Sequence edits to a minibinder against a Bacillaceae phosphoesterase domain protein

The target is a calcineurin-like phosphoesterase domain-containing protein from Bacillaceae.

Target sequence: MKPLFAYFTDVHGNLDALQAVIDDATRMGISRFISGGDMIGIGPFTNEVLERLCNLPSIMMVTGNHDEAILALKYGLPHPKSHSHARKHHQWIADQLTDTNAYTLSTIPRKLTFEEDSLNFLITHYPFKQGKKESPISEDPFMPIISVPDSNTMKELFKDSLTYDFIGFGHHHILHDFKVKQTHIVNPGALGCNKVAEARYAIVYKTDEQELSIDYKSVPYDQTRLFKAYNELEVPDGPFLMKAFHS

Starting binder sequence: SLDESIFDMDDPEDVFIEILKLLIAGLADDKDLKKVKKYAKKHPEVLKEVLKKMVSFEGYDYDDVLEKLM

Predicted complex (target, then binder):
Amino acid sequence: MKPLFAYFTDVHGNLDALQAVIDDATRMGISRFISGGDMIGIGPFTNEVLERLCNLPSIMMVTGNHDEAILALKYGLPHPKSHSHARKHHQWIADQLTDTNAYTLSTIPRKLTFEEDSLNFLITHYPFKQGKKESPISEDPFMPIISVPDSNTMKELFKDSLTYDFIGFGHHHILHDFKVKQTHIVNPGALGCNKVAEARYAIVYKTDEQELSIDYKSVPYDQTRLFKAYNELEVPDGPFLMKAFHS
Amino acid sequence: SLDESIFDMDDPEDVFIEILKLLIAGLADDKDLKKVKKYAKKHPEVLKEVLKKMVSFEGYDYDDVLEKLM
């Protein structure tokens, strides 16, 4: 088996979870990383996460809905109504986001496609509503989350993308491991949000039979700094967020 | 599956946070939803406020989730 890359999504400002994943992948000799979006939002370590990701030797990224909603506020652009009750929290993050990191975030595409070893890959945070792929975040371009995923619902959700060998995505913070014909539909669960102090990601391998093999990983990390930062920085909605996303 | 001790929490907001986490994880069955609907009838405004915040951070459809819980 040949390792291709480490795949993760939904880092959500959780620096110590991100570092644990980078350390685990690096220990295994992996130097290529792909993020499925939502690097920021929820957790407090916004600039630190972006800088850590950009210092990786090889990183490909797409934006998620939190990334784009926060960036919109940083640039004085409209915020999505779907996130209206997160607006105060997003504005707090936008106020802390440095100009350099905002510019970096602004260069990240919403969607990526590439070919590797005659296999075709799609990276997207989630599928888009019909006709909304190029719409601003304020128009809520992402499909609503399918709460109970199975092979049939994933086939319908990704129906226009089943020509790919691999679809990496996020947005829904639970594990998605599906295969429809030759297409692997992959979300390892959120890296930065979990009921236990374990960061989730995947390693994607190519087999000798020209197929993909996905190794889903869960890496322990220390949550002490995360909870301390939520409290000491008085993160807007911090008590709610700690209960909802980290327990 | 729903842990019955969730309903023993003092703050209805905390109860609804745990309920919504279960729903988002796809782990609520029909028996669980019956118990949730009974509890939601006691605290409808708390449910609505917690749900608004949860869907804004999660990306759920507010009306779809509310219909399942009410």

All structures and outcomes described here are computational predictions, and none has been tested experimentally.

Round 1 makes the edit Y60F, and predicted affinity is higher. In a binder loop, Tyr60 rests against target Ile145 and Ser147. Phenylalanine keeps both contacts and adds one with target His172, which suggests that the ring settles more closely into this patch without its hydroxyl. Y60F is carried forward, and this design becomes the current lead.

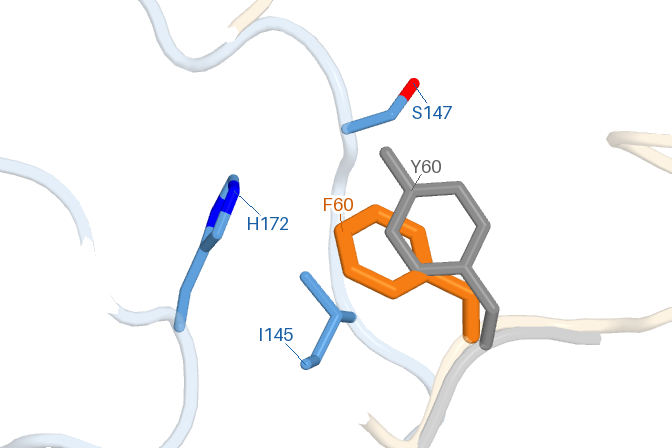
Y60F beside target Ile145, Ser147 and His172, with the old side chain in gray, the new one in orange and target residues in blue. Only one of the repeated predictions is pictured each time, with dashes for its possible hydrogen bonds; the text counts only contacts that most of the models share.

Round 2 tries K21L, which lowers predicted affinity. Lys21, on the binder's second helix, hydrogen bonds to the backbone of target Lys243 and Ser247 and lies against Ala244. Leucine retains the Ala244 contact, but its side chain cannot donate hydrogen bonds, and their loss is the likely cost. Lys21 stays.

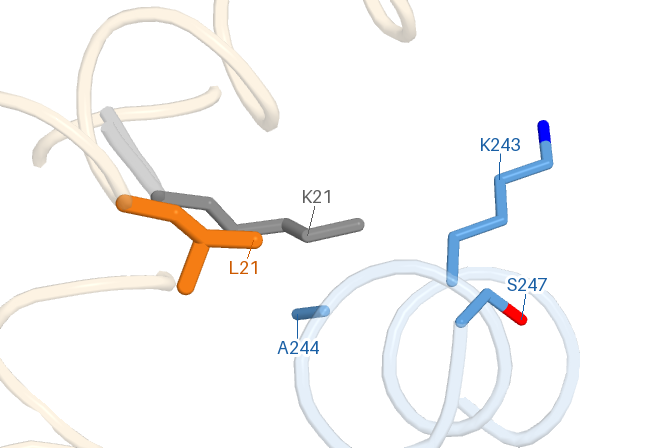
K21L with target Lys243, Ala244 and Ser247.

In round 3, E58M+F60R+D61N gives a lower predicted affinity than the current lead. On the binder's fourth helix, Met58 touches target Phe245 as glutamate does. Arg60 gains a hydrogen bond to target Ser147 but leaves His172, and Asn61 gives up a marginal contact with target Pro144. The backbone hydrogen bond between binder Gly59 and target Ile145 also disappears. The loop may be less well seated, although no single edit can be blamed.

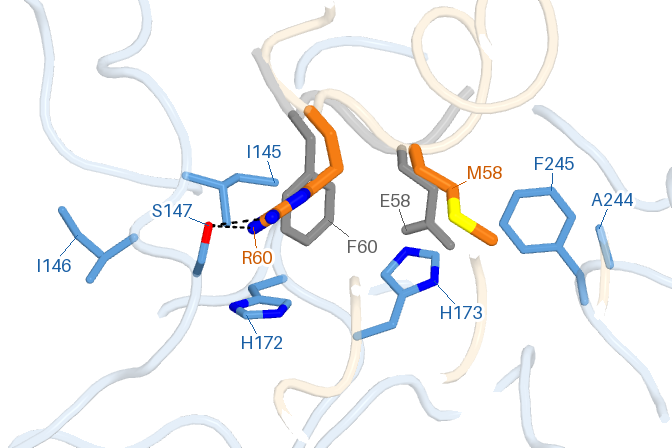
F60R and E58M among target Ile145, Ser147, His172 and Phe245.

Round 4 combines I17N+A25E+E58R, and predicted affinity is much lower. In the current lead, Ile17 of the second helix nestles against target Phe240, Lys243 and Ala244, while binder Ala25 grazes target Ile174. The variant cannot be placed reliably on the target, so there are no new contacts to interpret. A polar residue on the nonpolar patch and a charge reversal at position 58 are both plausible causes.

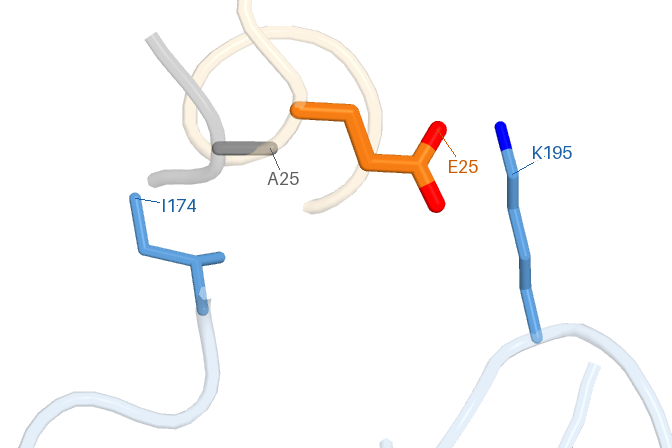
A25E near target Ile174 and Lys195, with the variant superimposed on the current lead's pose.

With E18N+F60L+K68P in round 5, predicted affinity is far lower. Binder position 18 has no stable contact before or after. The smaller Leu60 reaches only target Ile145, and binder Gly59 loses its backbone bond to that residue. Pro68 removes the hydrogen bond from binder Lys68 to target Ser147 and may also distort the fifth helix. Together these changes probably loosen the hold around Ser147.

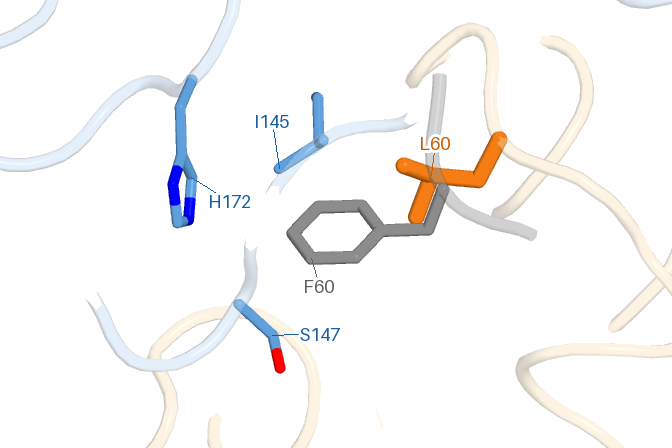
F60L with target Ile145, Ser147 and His172.

Round 6 tests E58Y alone and yields a much lower predicted affinity. Binder Glu58 lies against target Phe245, whereas tyrosine also touches target Phe240 and His85 and hydrogen bonds to the latter. However, the binder now sits differently on the target. The bulky ring may not fit the original arrangement, and extra contacts at one residue need not mean a better interface overall.

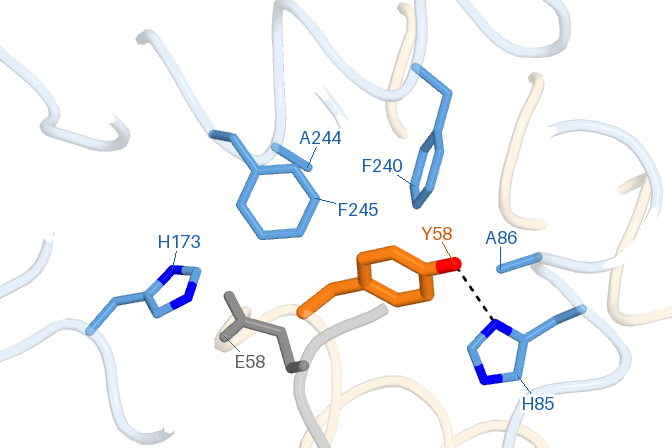
E58Y with target His85, Phe240 and Phe245.

Round 7 introduces I17M+V55T+E58D, for which predicted affinity is again far lower. Met17 leaves the target patch around Phe240 for Ser84 and His85, Thr55 loses a faint contact with target Ser82, and Asp58 still meets target Phe245. Binder Asp14 and Lys21 also lose their packing against target Lys243 and Ala244, respectively. This points to displacement of the second helix, without showing which edit causes it.

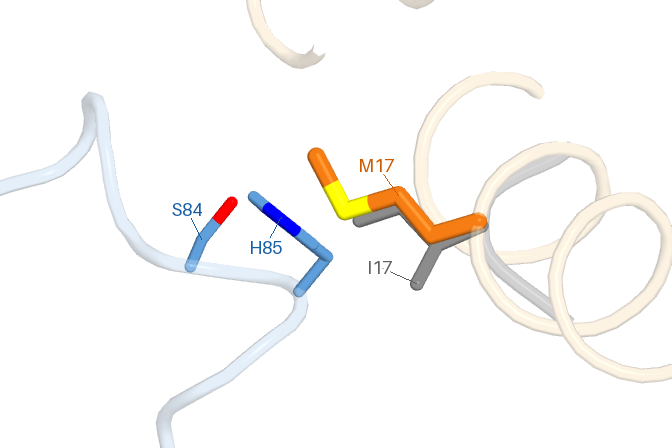
I17M near target Ser84 and His85, with the old binder superimposed on the new pose.

The edits of round 8, F57M+E58L+K68T, lower predicted affinity sharply. Binder Phe57 is surrounded by target Ala86, His89, Phe240, Leu241 and Phe245, and its backbone hydrogen bonds to target His66. Met57 touches only target His85 and Phe245 and lacks that bond. Leu58 adds a contact with target Phe240, while Thr68 no longer reaches target Ser147. A flexible chain probably fills this largely aromatic pocket less well than a ring, though the other edits may contribute.

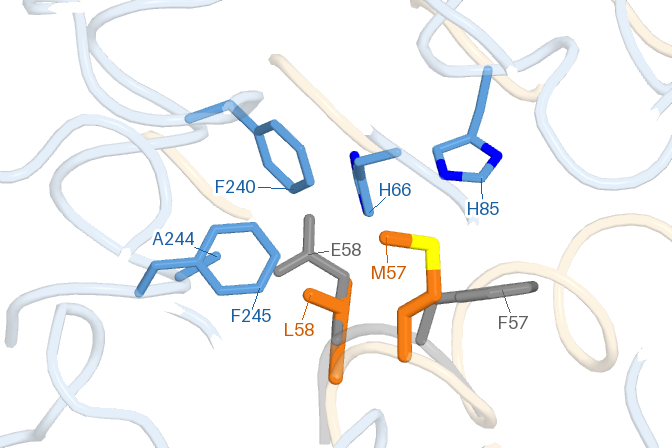
F57M and E58L with target His66, His85, Phe240 and Phe245, the old binder being overlaid on the new pose.

Round 9 applies I24F+L27E+F57Y, and predicted affinity is higher. Tyr57 preserves the pocket contacts of phenylalanine and the backbone bond to target His66, and it now touches and hydrogen bonds to target Asp237. Phe24 keeps the backbone bond that isoleucine makes to target His172, and binder position 27 has no lasting contact in either form. Binder Asp14 loses its packing against target Lys243 but retains the salt bridge. Pairing a hydroxyl with the Asp237 carboxylate is the most visible explanation for the gain, although F57Y is not tested alone. All three edits join Y60F in the current lead.

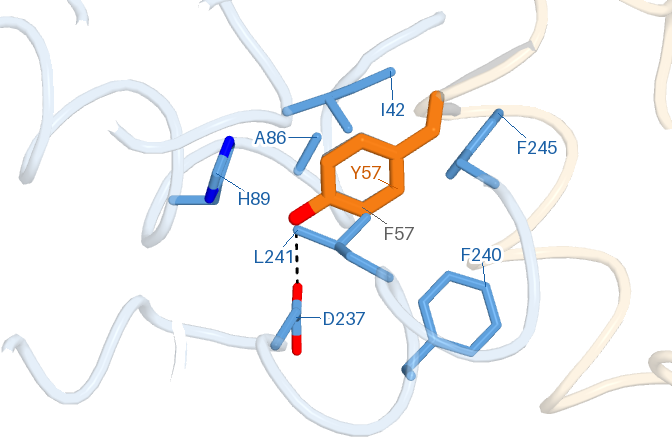
F57Y among target Ala86, His89, Asp237, Phe240, Leu241 and Phe245.

For A25Y+Y57L+D61L in round 10, predicted affinity is much lower than that of the current lead. No dependable binding arrangement emerges, so the new contacts are unknown. Binder Ala25 and Asp61 only skim the target, whereas Tyr57 is extensively engaged. Losing its ring and hydroxyl is a likely cause, but a large residue at position 25 could also obstruct the approach.

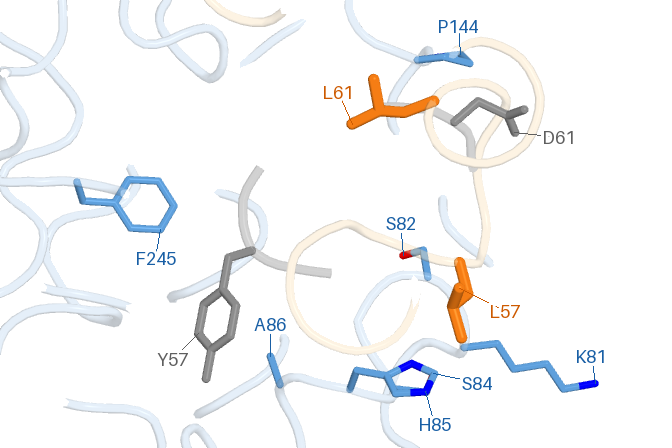
Y57L and D61L near target His85, Ala86, Pro144 and Phe245, with the variant overlaid on the current lead's pose.

Round 11 brings I17Y+K21W+E58T and a far lower predicted affinity. Tyr17 keeps target Phe240 and Lys243 but loses Ala244. Trp21 lies against target Lys195, Ala244 and Phe245 without making lysine's hydrogen bonds to the target backbone, and Thr58 stays on Phe245. A new salt bridge between binder Glu18 and target Lys195 does not rescue the design. As in round 2, nonpolar contact seems a poor substitute for the bonds of Lys21.

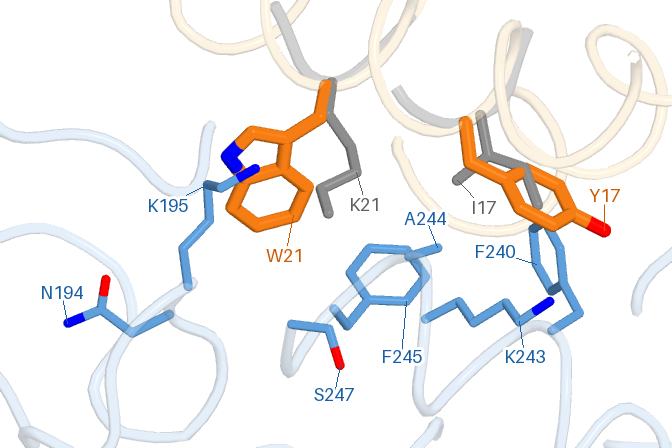
K21W and I17Y with target Lys195, Phe240, Lys243, Ala244, Phe245 and Ser247.

In round 12, A25L+S56N+F60Y makes predicted affinity much lower. Leu25 remains at the fringe of the interface. Binder Ser56 hydrogen bonds to the backbone of target Ser82 and His85, and asparagine shifts this to Ser84 and His85. Tyr60 hydrogen bonds to target His172 instead of packing against it, and binder Phe24 loses its backbone bond to the same histidine. Undoing the edit of round 1 probably accounts for part of the decline.

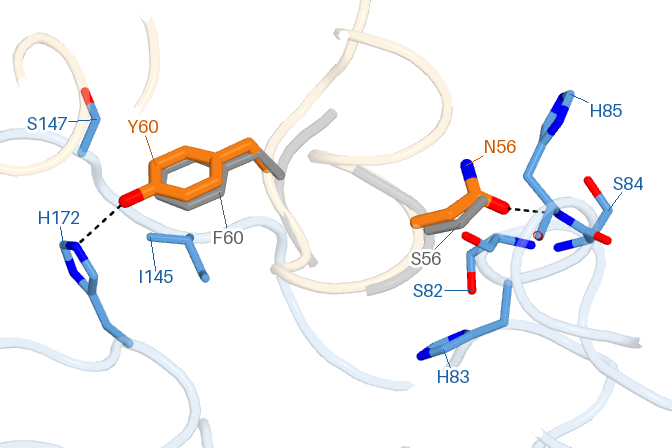
S56N and F60Y with target Ser82, Ser84, His85, Ile145, Ser147 and His172.

Round 13 tests F60M, and predicted affinity is essentially unchanged. Methionine touches target Ile145, Ser147 and His172 just as phenylalanine does. An aromatic ring therefore seems unnecessary here, provided that a nonpolar side chain spans the patch. The current lead keeps Phe60.

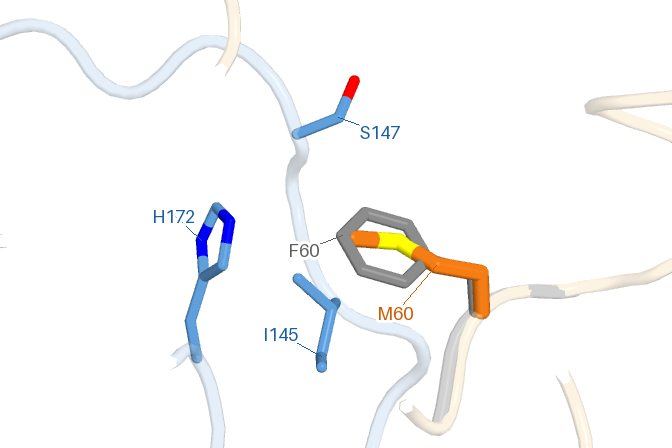
F60M with target Ile145, Ser147 and His172.

Round 14 makes K34E+M54F+Y57F, and predicted affinity comes out lower. Binder position 34 makes no stable contact either way. Binder Met54 lies against target Phe240 and Ala244, whereas Phe54 meets Pro239, Phe240 and Lys243 in an altered pose that leaves binder Phe57 without a steady partner. Since phenylalanine at position 57 occupies the pocket in earlier leads, the bulkier residue at 54 is the more likely source of the shift.

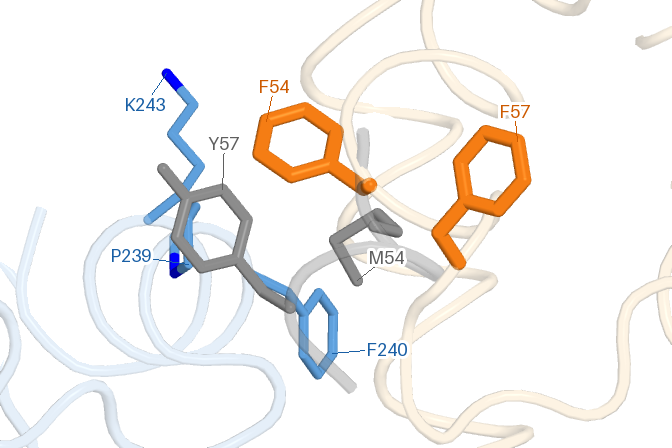
Y57F and M54F near target Pro239, Phe240 and Lys243, with the old binder superimposed on the new pose.

L23A+F24A+F60W, in round 15, also lowers predicted affinity. Ala23 still brushes target Ser147, and Ala24 keeps the backbone bond to target His172. Trp60 touches only target Ile145, and binder Met54 loses target Ala244, although binder Asp14 regains its packing against target Lys243. Tryptophan may be too large to lie across the patch, but the two shortened side chains could matter as well.

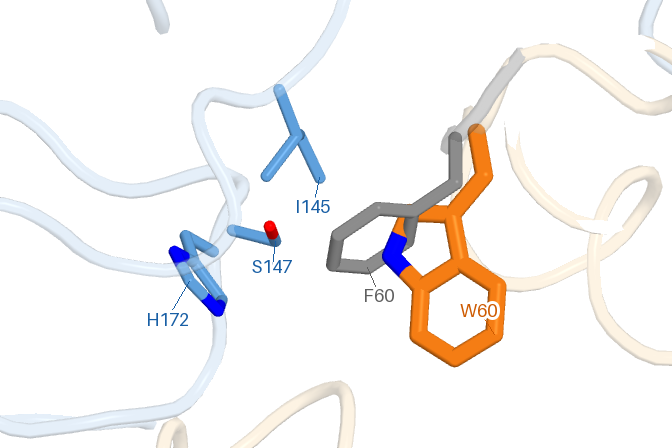
F60W with target Ile145, Ser147 and His172.

Round 16 tries I17R+A25Q+E58D, and predicted affinity is far lower. Arg17 loses target Phe240 and Ala244 and puts a positive charge close to target Lys243. The binder adopts another pose, in which Gln25 hydrogen bonds to target His83 and His173, and Asp58 trades target Phe245 for a glancing contact with Asp237. Charge repulsion and lost nonpolar packing plausibly outweigh the new bonds.

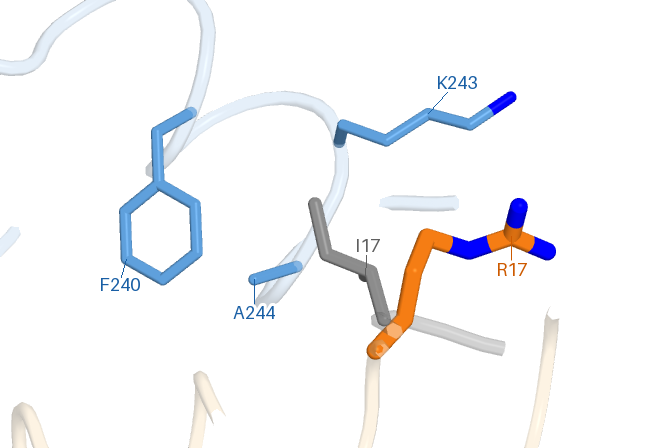
I17R with target Phe240, Lys243 and Ala244.

The best design is the lead from round 9, which carries I24F+L27E+F57Y+Y60F. Its predicted affinity is much higher than that of the starting design, and its interface is modelled with confidence.

Final binder sequence: SLDESIFDMDDPEDVFIEILKLLFAGEADDKDLKKVKKYAKKHPEVLKEVLKKMVSYEGFDYDDVLEKLM

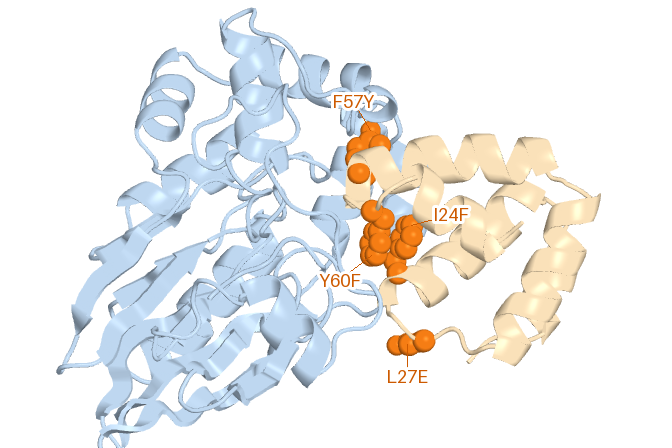
The final complex, with the target in pale blue, the binder in pale orange and side chains that differ from the start as orange spheres.

The predictions favor an aromatic ring at binder position 57, in the pocket formed by target Ala86, His89, Phe240, Leu241 and Phe245, with tyrosine also able to bond to Asp237. At position 60 they favor phenylalanine or methionine, spanning target Ile145, Ser147 and His172, and at position 21 a lysine that bonds to the backbone of the target's C-terminal end. Binder Ile17 and Met54 cover target Phe240 and Ala244 with medium-sized nonpolar side chains. Around this core, the best design has salt bridges from Asp14 and Lys53 to target Lys243 and Asp237, and hydrogen bonds from Ser56, Lys68 and the backbone of Phe24.

The predictions disfavor trading the hydrogen bonds of Lys21 for nonpolar contact, replacing Glu58 with tyrosine, and keeping a tyrosine at position 60. On the weaker evidence of combined edits, they also argue against removing the ring at 57, enlarging 54, replacing Ile17 with a polar, positive or bulkier residue, and using any side chain at 60 that fails to lie against target His172.